Reshaping a minibinder against a DUF86 protein

The target is a DUF86 domain-containing protein from Micrococcales: MTGAEALAARYGERAVQSLRDLVTHCETAARLVARGRQAYDADEMLFHAAKSIIARAGECVDRLDKAGTGLPGDHPELELRQLKDARNFVTHTYDRVDPSMVWDMLAIDLPRVATRVREILTRGDQA

The starting binder has 65 residues: QAEERRELYERARDLLEQGDADEEEIEELREEIEQTHSTFLYYVLFQLEEQLEERERRRRRRRRR

Folding the sequences together gives this model.
């Protein structure tokens, strides 16, 4: 049984889809980061795109919380609560969020989250 | 380390949920968070600082009444 099958059995197919959507948004963030920091600094459209990516990633966590699965608390290694907190700050604080902190989230924190989510989706339960 | 980040996050969330962290507790947490290089933890710290400022604004208003 794959990790995704075990998670679906425990938390439901919608929870697995939310995790896959989260990985997709983290991959979009990786494509933005691959443009380079100089391009990011020079183009405010990339800064807005970065904030939008964070908002979409946070919505995936919202869906997990709304479903009442308990998944974010059961899997603290995924840092989903932290991601939701960061999303709330980025999207609801007035326009004072530091573009460098947004970049660091995309370049450092989101890849770490994606790696851990991919791991639980691909690792099967041990027989 | 991942365990250090988790422990710091849980401490910060506990303080945030209680809503009464003082300036000394927040500064101690800030010093520990700075060593992790995690931007996620700074966002919880900012929320704690906002709570403290809001409590101090409310206290000032009550004194003026």
């Amino acid at each position: 049984m794959t990790g995704a099958e075990a998670l679906a059995a425990r938390y439901g197919e919608r929870a697995v889809q939310s995790l896959r959507d989260l990985v997709t948004h983290c991959e979009t963030a990786a494509r933005l980061v691959a443009r380079g920091r100089q391009a990011y600094d020079a183009d405010e459209m990339l800064f807005h795109a970065a904030k939008s990516i964070i908002a979409r990633a946070g919505e995936c966590v919202d869906r997990l919380d709304k479903a009442g699965t308990g998944l974010p608390g059961d899997h603290p290694e995924l840092e989903l609560r932290q991601l939701k907190d960061a999303r709330n700050f980025v999207t609801h604080t007035y326009d004072r969020v530091d573009p460098s902190m947004v970049w660091d989230m995309l370049a450092i924190d989101l890849p770490r989250v994606a790696t851990r989510v991919r791991e639980i989706l691909t690792r099967g339960d041990q027989a | 380390q991942a365990e250090e980040r988790r422990e710091l996050y849980e401490r910060a969330r506990d303080l945030l949920e209680q809503g009464d962290a003082d300036e000394e507790e927040i500064e101690e947490l800030r010093e520990e968070i700075e060593q992790t290089h995690s931007t996620f933890l700074y966002y919880v710290l900012f929320q704690l600082e906002e709570q403290l400022e809001e409590r101090e604004r409310r206290r000032r208003r009550r004194r003026r009444r």

The site is mostly helical. The target's L83, A86, F89, V90, M101 and M105 form a hydrophobic patch, bordered by the charged E79, R81, D85, D109 and R112. The binder's first helix presents R5, R6, Y9 and R13, and its third presents T39, F40, Y43 and F46.

Every structure and verdict here comes from computation, and no affinity has been measured. Each step makes one or two replacements in the template, the best design so far. Replaced residues are always the binder's.

We begin with R5Q, and the predicted outcome for engagement of the target is a loss. In the first helix, R5 forms a salt bridge with the target's E79 and lies against its R112, despite their shared charge. With glutamine, the complex cannot be modelled reliably. Losing the charge pair is a plausible cause, but there is no dependable structure to check.

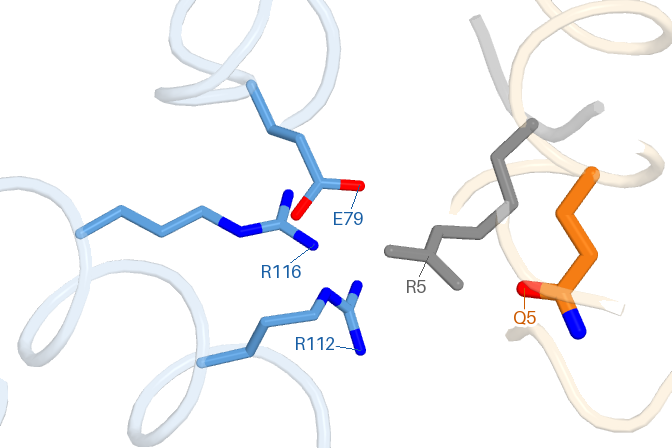
R5Q near the target's E79, R112 and R116, with the old side chain in gray, the new one in orange and target residues in blue. The close-ups each come from a single predicted structure, whose polar contacts are dashed; some don't hold up in repeat predictions, and the text doesn't count them.

Next comes Y43L, which is predicted to make the binder stick much more tightly. The tyrosine, in the third helix, rests on the target's A86, F89, V90 and M101. Leucine trades V90 for M105, while the binder's Q47 gains contact with the target's F89. A smaller, nonaromatic side chain may let the helix settle better into the hydrophobic patch. L43 joins the template.

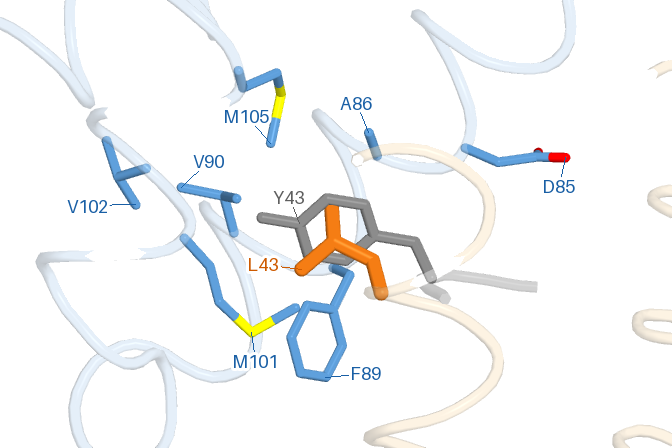
Y43L among the target's A86, F89, V90, M101 and M105.

Against that template, R5K with F40L is predicted to leave a poorer binder. Lysine keeps the positive charge but loses the salt bridge to the target's E79. Leucine gives up the phenylalanine's contacts with the target's A86 and V113 and its backbone hydrogen bond to D109, and the binder's T39 stops bonding to D109 too. Either replacement could be responsible, and neither is kept.

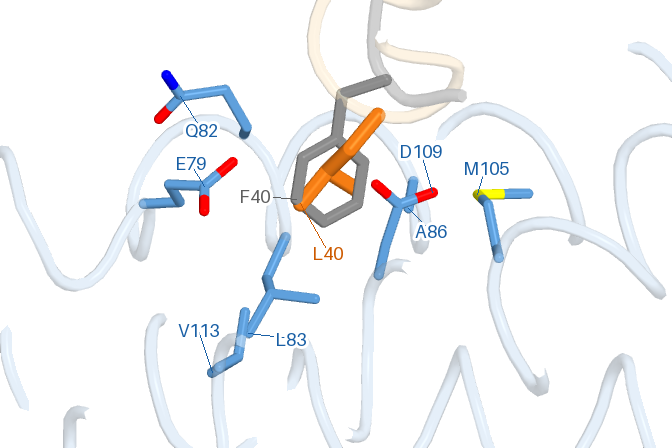
F40L beside the target's Q82, L83, A86, D109 and V113.

The computed outcome of T39G with Y42M is an improvement. Glycine sheds the threonine's side-chain contacts with the target's M101, D104, M105 and D109, but preserves the backbone hydrogen bond to D109. Methionine nestles against the target's M101, which the tyrosine only grazed. Less bulk at the start of the third helix and a flexible hydrophobic neighbor could both help. The pair enters the template together.

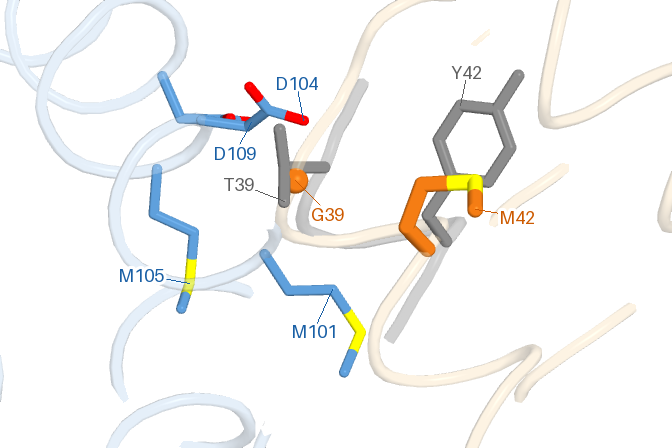
T39G and Y42M with the target's M101, D104, M105 and D109.

Put simply, R5A with Y9H makes the modelled binder stick less tightly. Alanine cannot pair with the target's E79, and histidine stays against its Q82 but loses the tyrosine's hydrogen bond to D85. The first helix thus lets go of acidic partners in both places, which probably explains the decline. The template stands.

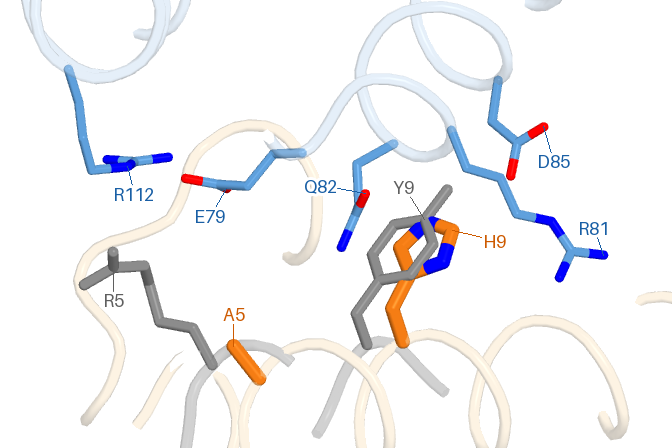
Y9H and R5A near the target's E79, Q82, D85 and R112.

R6N is predicted to leave the binder about as good as before. Like the arginine, asparagine touches the target's P76, and it adds hydrogen bonds to the P76 backbone and to Q82. Such bonds may do little more than replace bonds to water. R6 stays.

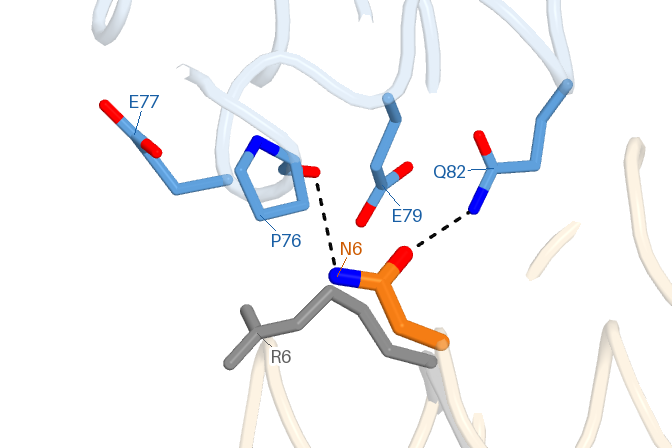
R6N near the target's P76 and Q82.

For F40I, the expected effect on binding is a loss. Isoleucine retains most of the phenylalanine's neighbors, but no longer reaches the target's V113 or makes the backbone hydrogen bond to D109. Its branch close to the backbone may be an awkward fit here, so being hydrophobic appears not to be enough. The replacement is dropped.

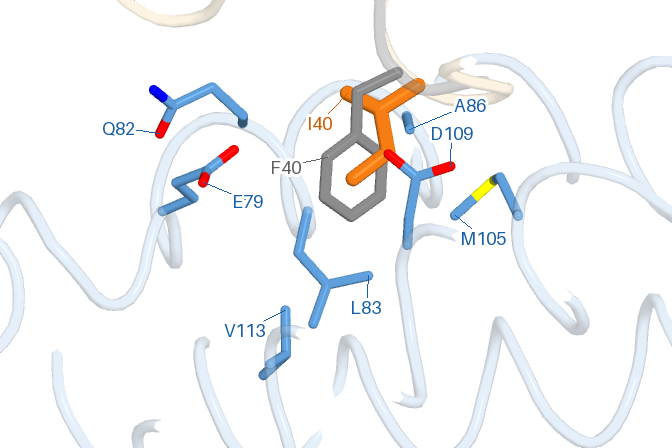
F40I with the target's L83, A86, M105, D109 and V113.

G39D with Q47R is predicted to make the binder stick far less tightly. In the template, G39 bonds through its backbone to the target's D109, and Q47 lies against its F89. The new complex has no trustworthy modelled arrangement. An aspartate beside D109 could be repelled, though the arginine may contribute as well. Both are discarded.

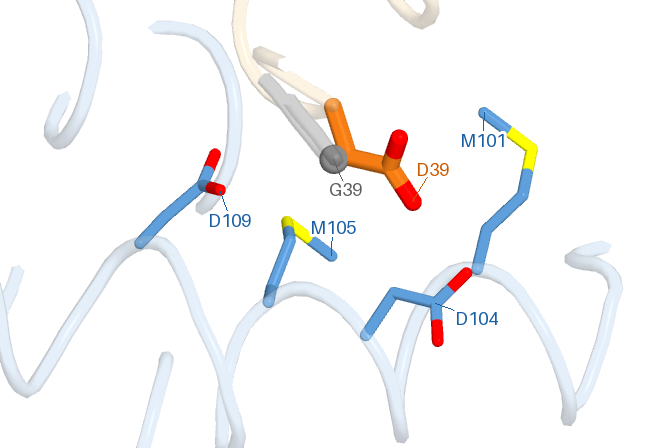
G39D near the target's M101, D104, M105 and D109.

Compared with the template, F40M with Q47A gives a better predicted binder. Methionine loses the target's V113 but reaches E79, while holding on to Q82, L83, A86, M105 and the backbone hydrogen bond to D109. Its unbranched chain may follow this surface more easily than a rigid ring. Alanine still touches the target's F89, with less polar bulk than glutamine. The credit cannot be divided, and both are carried forward.

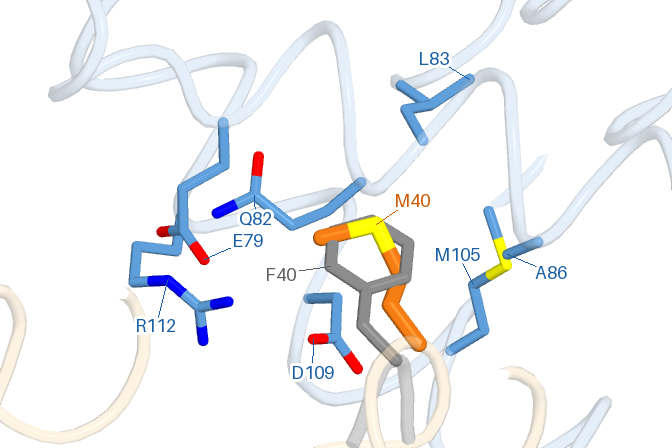
F40M with the target's E79, Q82, L83, A86, M105 and D109.

The modelled result of L43F is a loss in engagement. Phenylalanine touches more of the target than leucine does, extending to V97 and V102 among others, but the binder's F46 loses contact with the target's R96 and V97. As with the original tyrosine, a ring here may be too bulky for the helix to seat well. L43 remains.

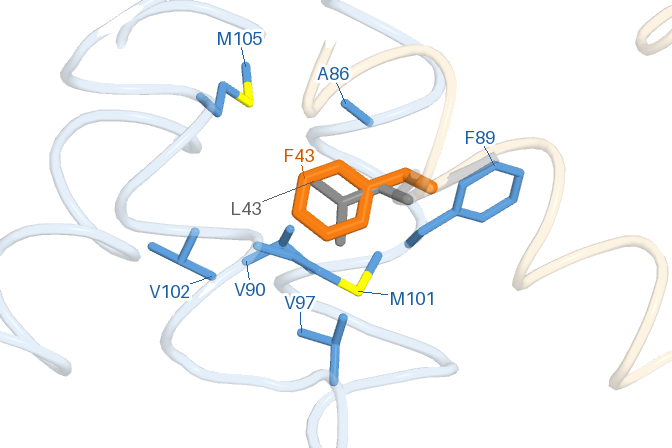
L43F among the target's A86, F89, V90, V97, M101, V102 and M105.

R5K with R13Y makes the binder stick much less tightly in the prediction. Lysine again misses the target's E79 while remaining near the positive R112. Tyrosine lies against the target's D85 but cannot reproduce the salt bridge that R13 makes from the first helix. Losing both charge pairs is a likely explanation, and the template is unchanged.

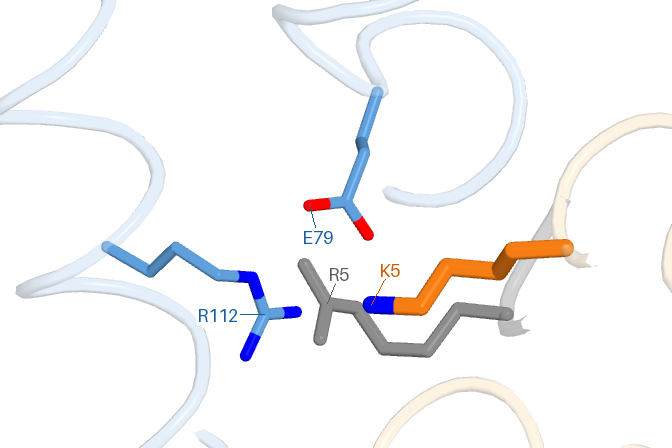
R5K beside the target's E79 and R112.

R13A with M40N is expected to leave a far poorer binder. Alanine removes the salt bridge to the target's D85. Asparagine adds a hydrogen bond to its D109, but abandons the methionine's contacts with L83, A86 and M105. The new bond evidently cannot cover the combined losses, and neither replacement is kept.

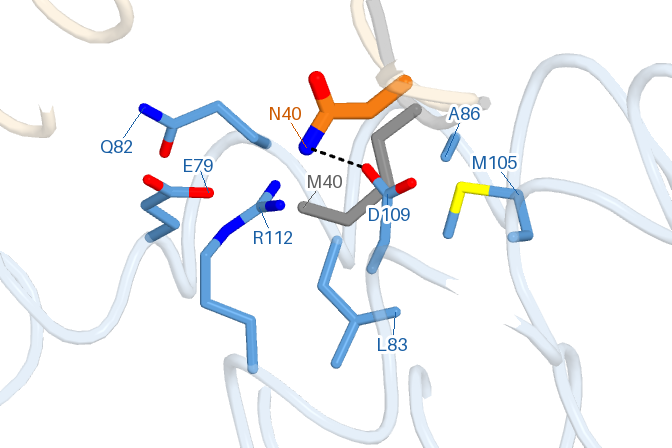
M40N near the target's Q82, L83, A86, M105 and D109.

With E10R, predicted engagement shows essentially no change. The glutamate, in the first helix, forms a salt bridge with the target's R81, whereas arginine finds no lasting partner. This charge pair therefore seems dispensable, perhaps because the side chains can turn toward water. The template keeps E10.

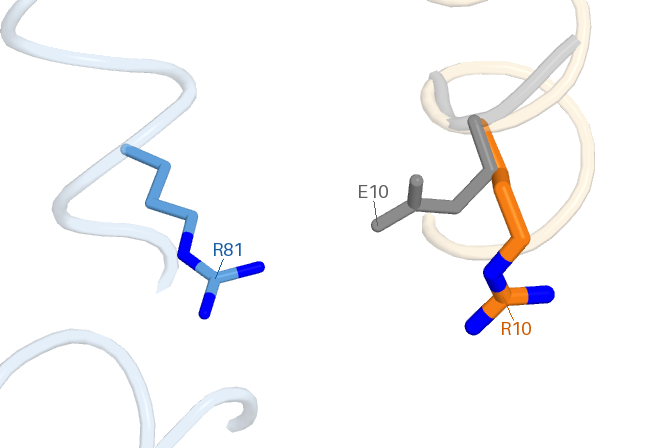
E10R near the target's R81.

R5K with M42I sharply loosens the binder's predicted hold. Isoleucine touches the target's M101 just as methionine does, but lysine once more fails to bridge to E79. Every design with K5 has lost that bridge and fared worse, which casts suspicion on the lysine, although it never appears alone. The pair is set aside.

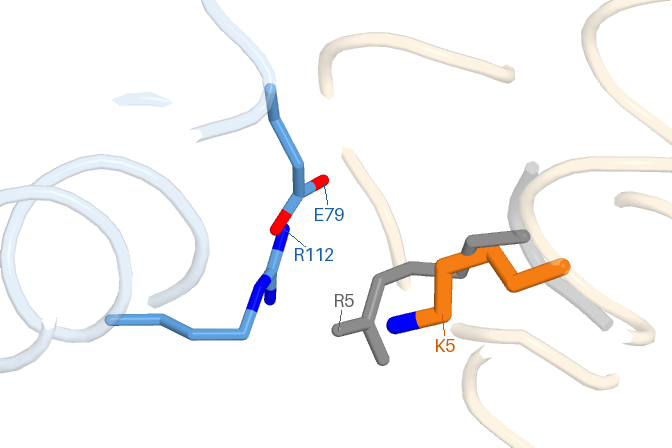
R5K with the target's E79 and R112.

Against the template, S38L yields a poorer computed binder. In the loop just before the third helix, serine hydrogen bonds to the target's D109. Leucine exchanges that bond for contact with the target's I108, and the binder's M40 loses touch with the target's A86. The small polar residue probably helps position the helix, so S38 stays.

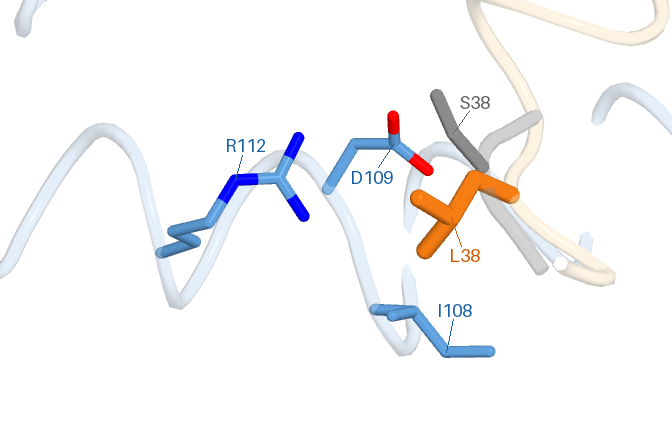
S38L beside the target's I108, D109 and R112.

The predicted outcome of F46A is an improvement. The phenylalanine spreads over the target's T93, R96, V97 and M101. Alanine gives these up and touches F89 instead, while the binder's L43 regains contact with the target's M105. Removing the ring may allow the third helix to sit more snugly on the central patch. A46 becomes part of the template.

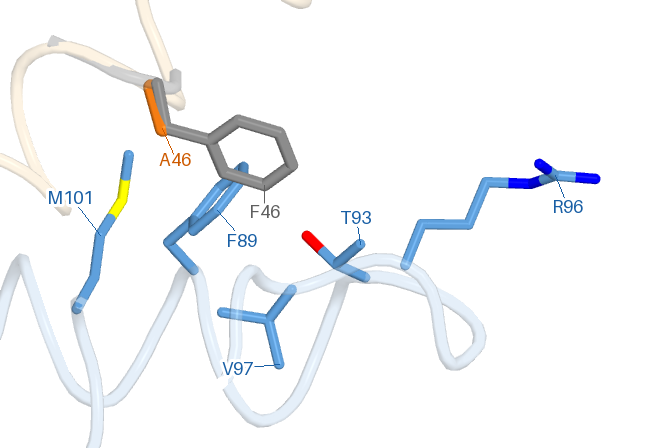
F46A with the target's F89, T93, R96, V97 and M101.

A2V is predicted to make the binder stick about as before. Near the tip of the first helix, alanine has no persistent contact. Valine reaches the target's E77, while the binder's M40 loses the target's E79. A hydrophobic group brushing an acidic residue presumably offers little, and A2 is retained.

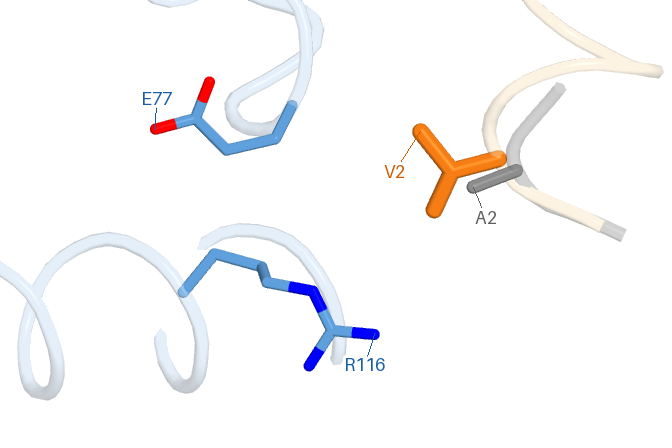
A2V near the target's E77 and R116.

L43E with A47I leaves a much poorer binder in the model. Glutamate loses the target's M105 and places a charge among its A86, F89, V90 and M101, where shedding water is likely to be costly. Isoleucine adds contact with the target's D85 alongside F89, and might also crowd the interface. Neither is adopted.

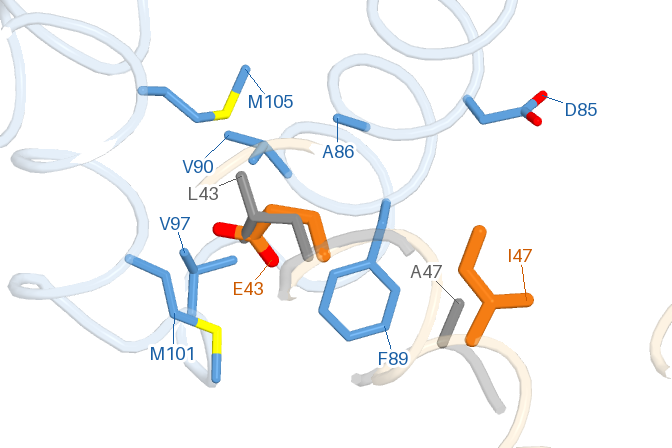
L43E and A47I with the target's D85, A86, F89, V90, M101 and M105.

R6N returns on the updated template, and the predicted outcome is again no real change. Asparagine keeps the arginine's contact with the target's P76 and adds the same hydrogen bonds to its backbone and to Q82, while the binder's M40 slips away from the target's A86. The extra bonds bring no apparent benefit, so R6 remains.

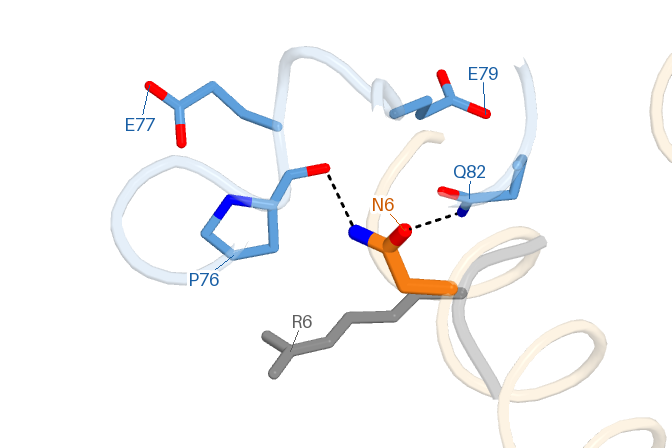
R6N beside the target's P76, E79 and Q82.

The best design carries T39G, F40M, Y42M, Y43L, F46A and Q47A. Its interface is modelled with confidence, and it is predicted to bind far better than the starting design. Its sequence is: QAEERRELYERARDLLEQGDADEEEIEELREEIEQTHSGMLMLVLAALEEQLEERERRRRRRRRR

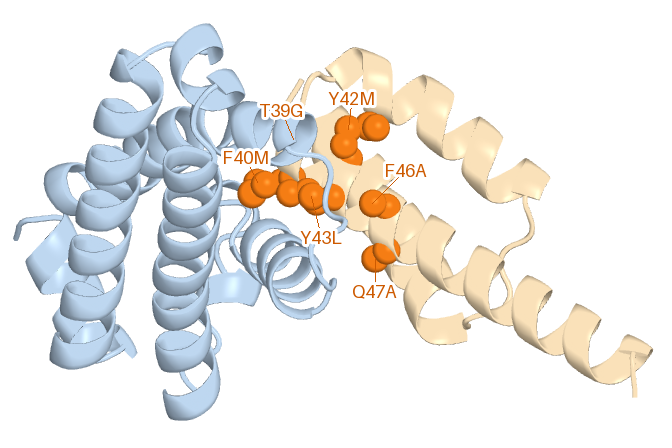
The final complex, with the target in pale blue, the binder in pale orange and side chains that differ from the start as orange spheres.

For this target, the predictions favor a third helix that meets the hydrophobic patch with modest, nonaromatic side chains. Leucine at binder position 43 has the clearest support, against the target's A86, F89, V90, M101 and M105, and alanine at 46 helps on its own. Methionines at 40 and 42, glycine at 39 and alanine at 47 also belong to the favored design, though each arrived with a partner.

Around that core, the predictions favor serine at binder position 38 and the backbone of 39 and 40 bonding to the target's D109. On the first helix, they favor arginine at 5 for the target's E79 and, on evidence from paired replacements, tyrosine at 9 and arginine at 13 for its D85. Positions 2, 6 and 10 tolerate the replacements tried.

The predictions argue against rings at 43 and 46, isoleucine at 40, leucine at 38 and giving up R5. Less certainly, they disfavor acidic residues at 39 or 43 and a polar one at 40. Here, a side chain's fit appears to matter more than how much of the target it touches.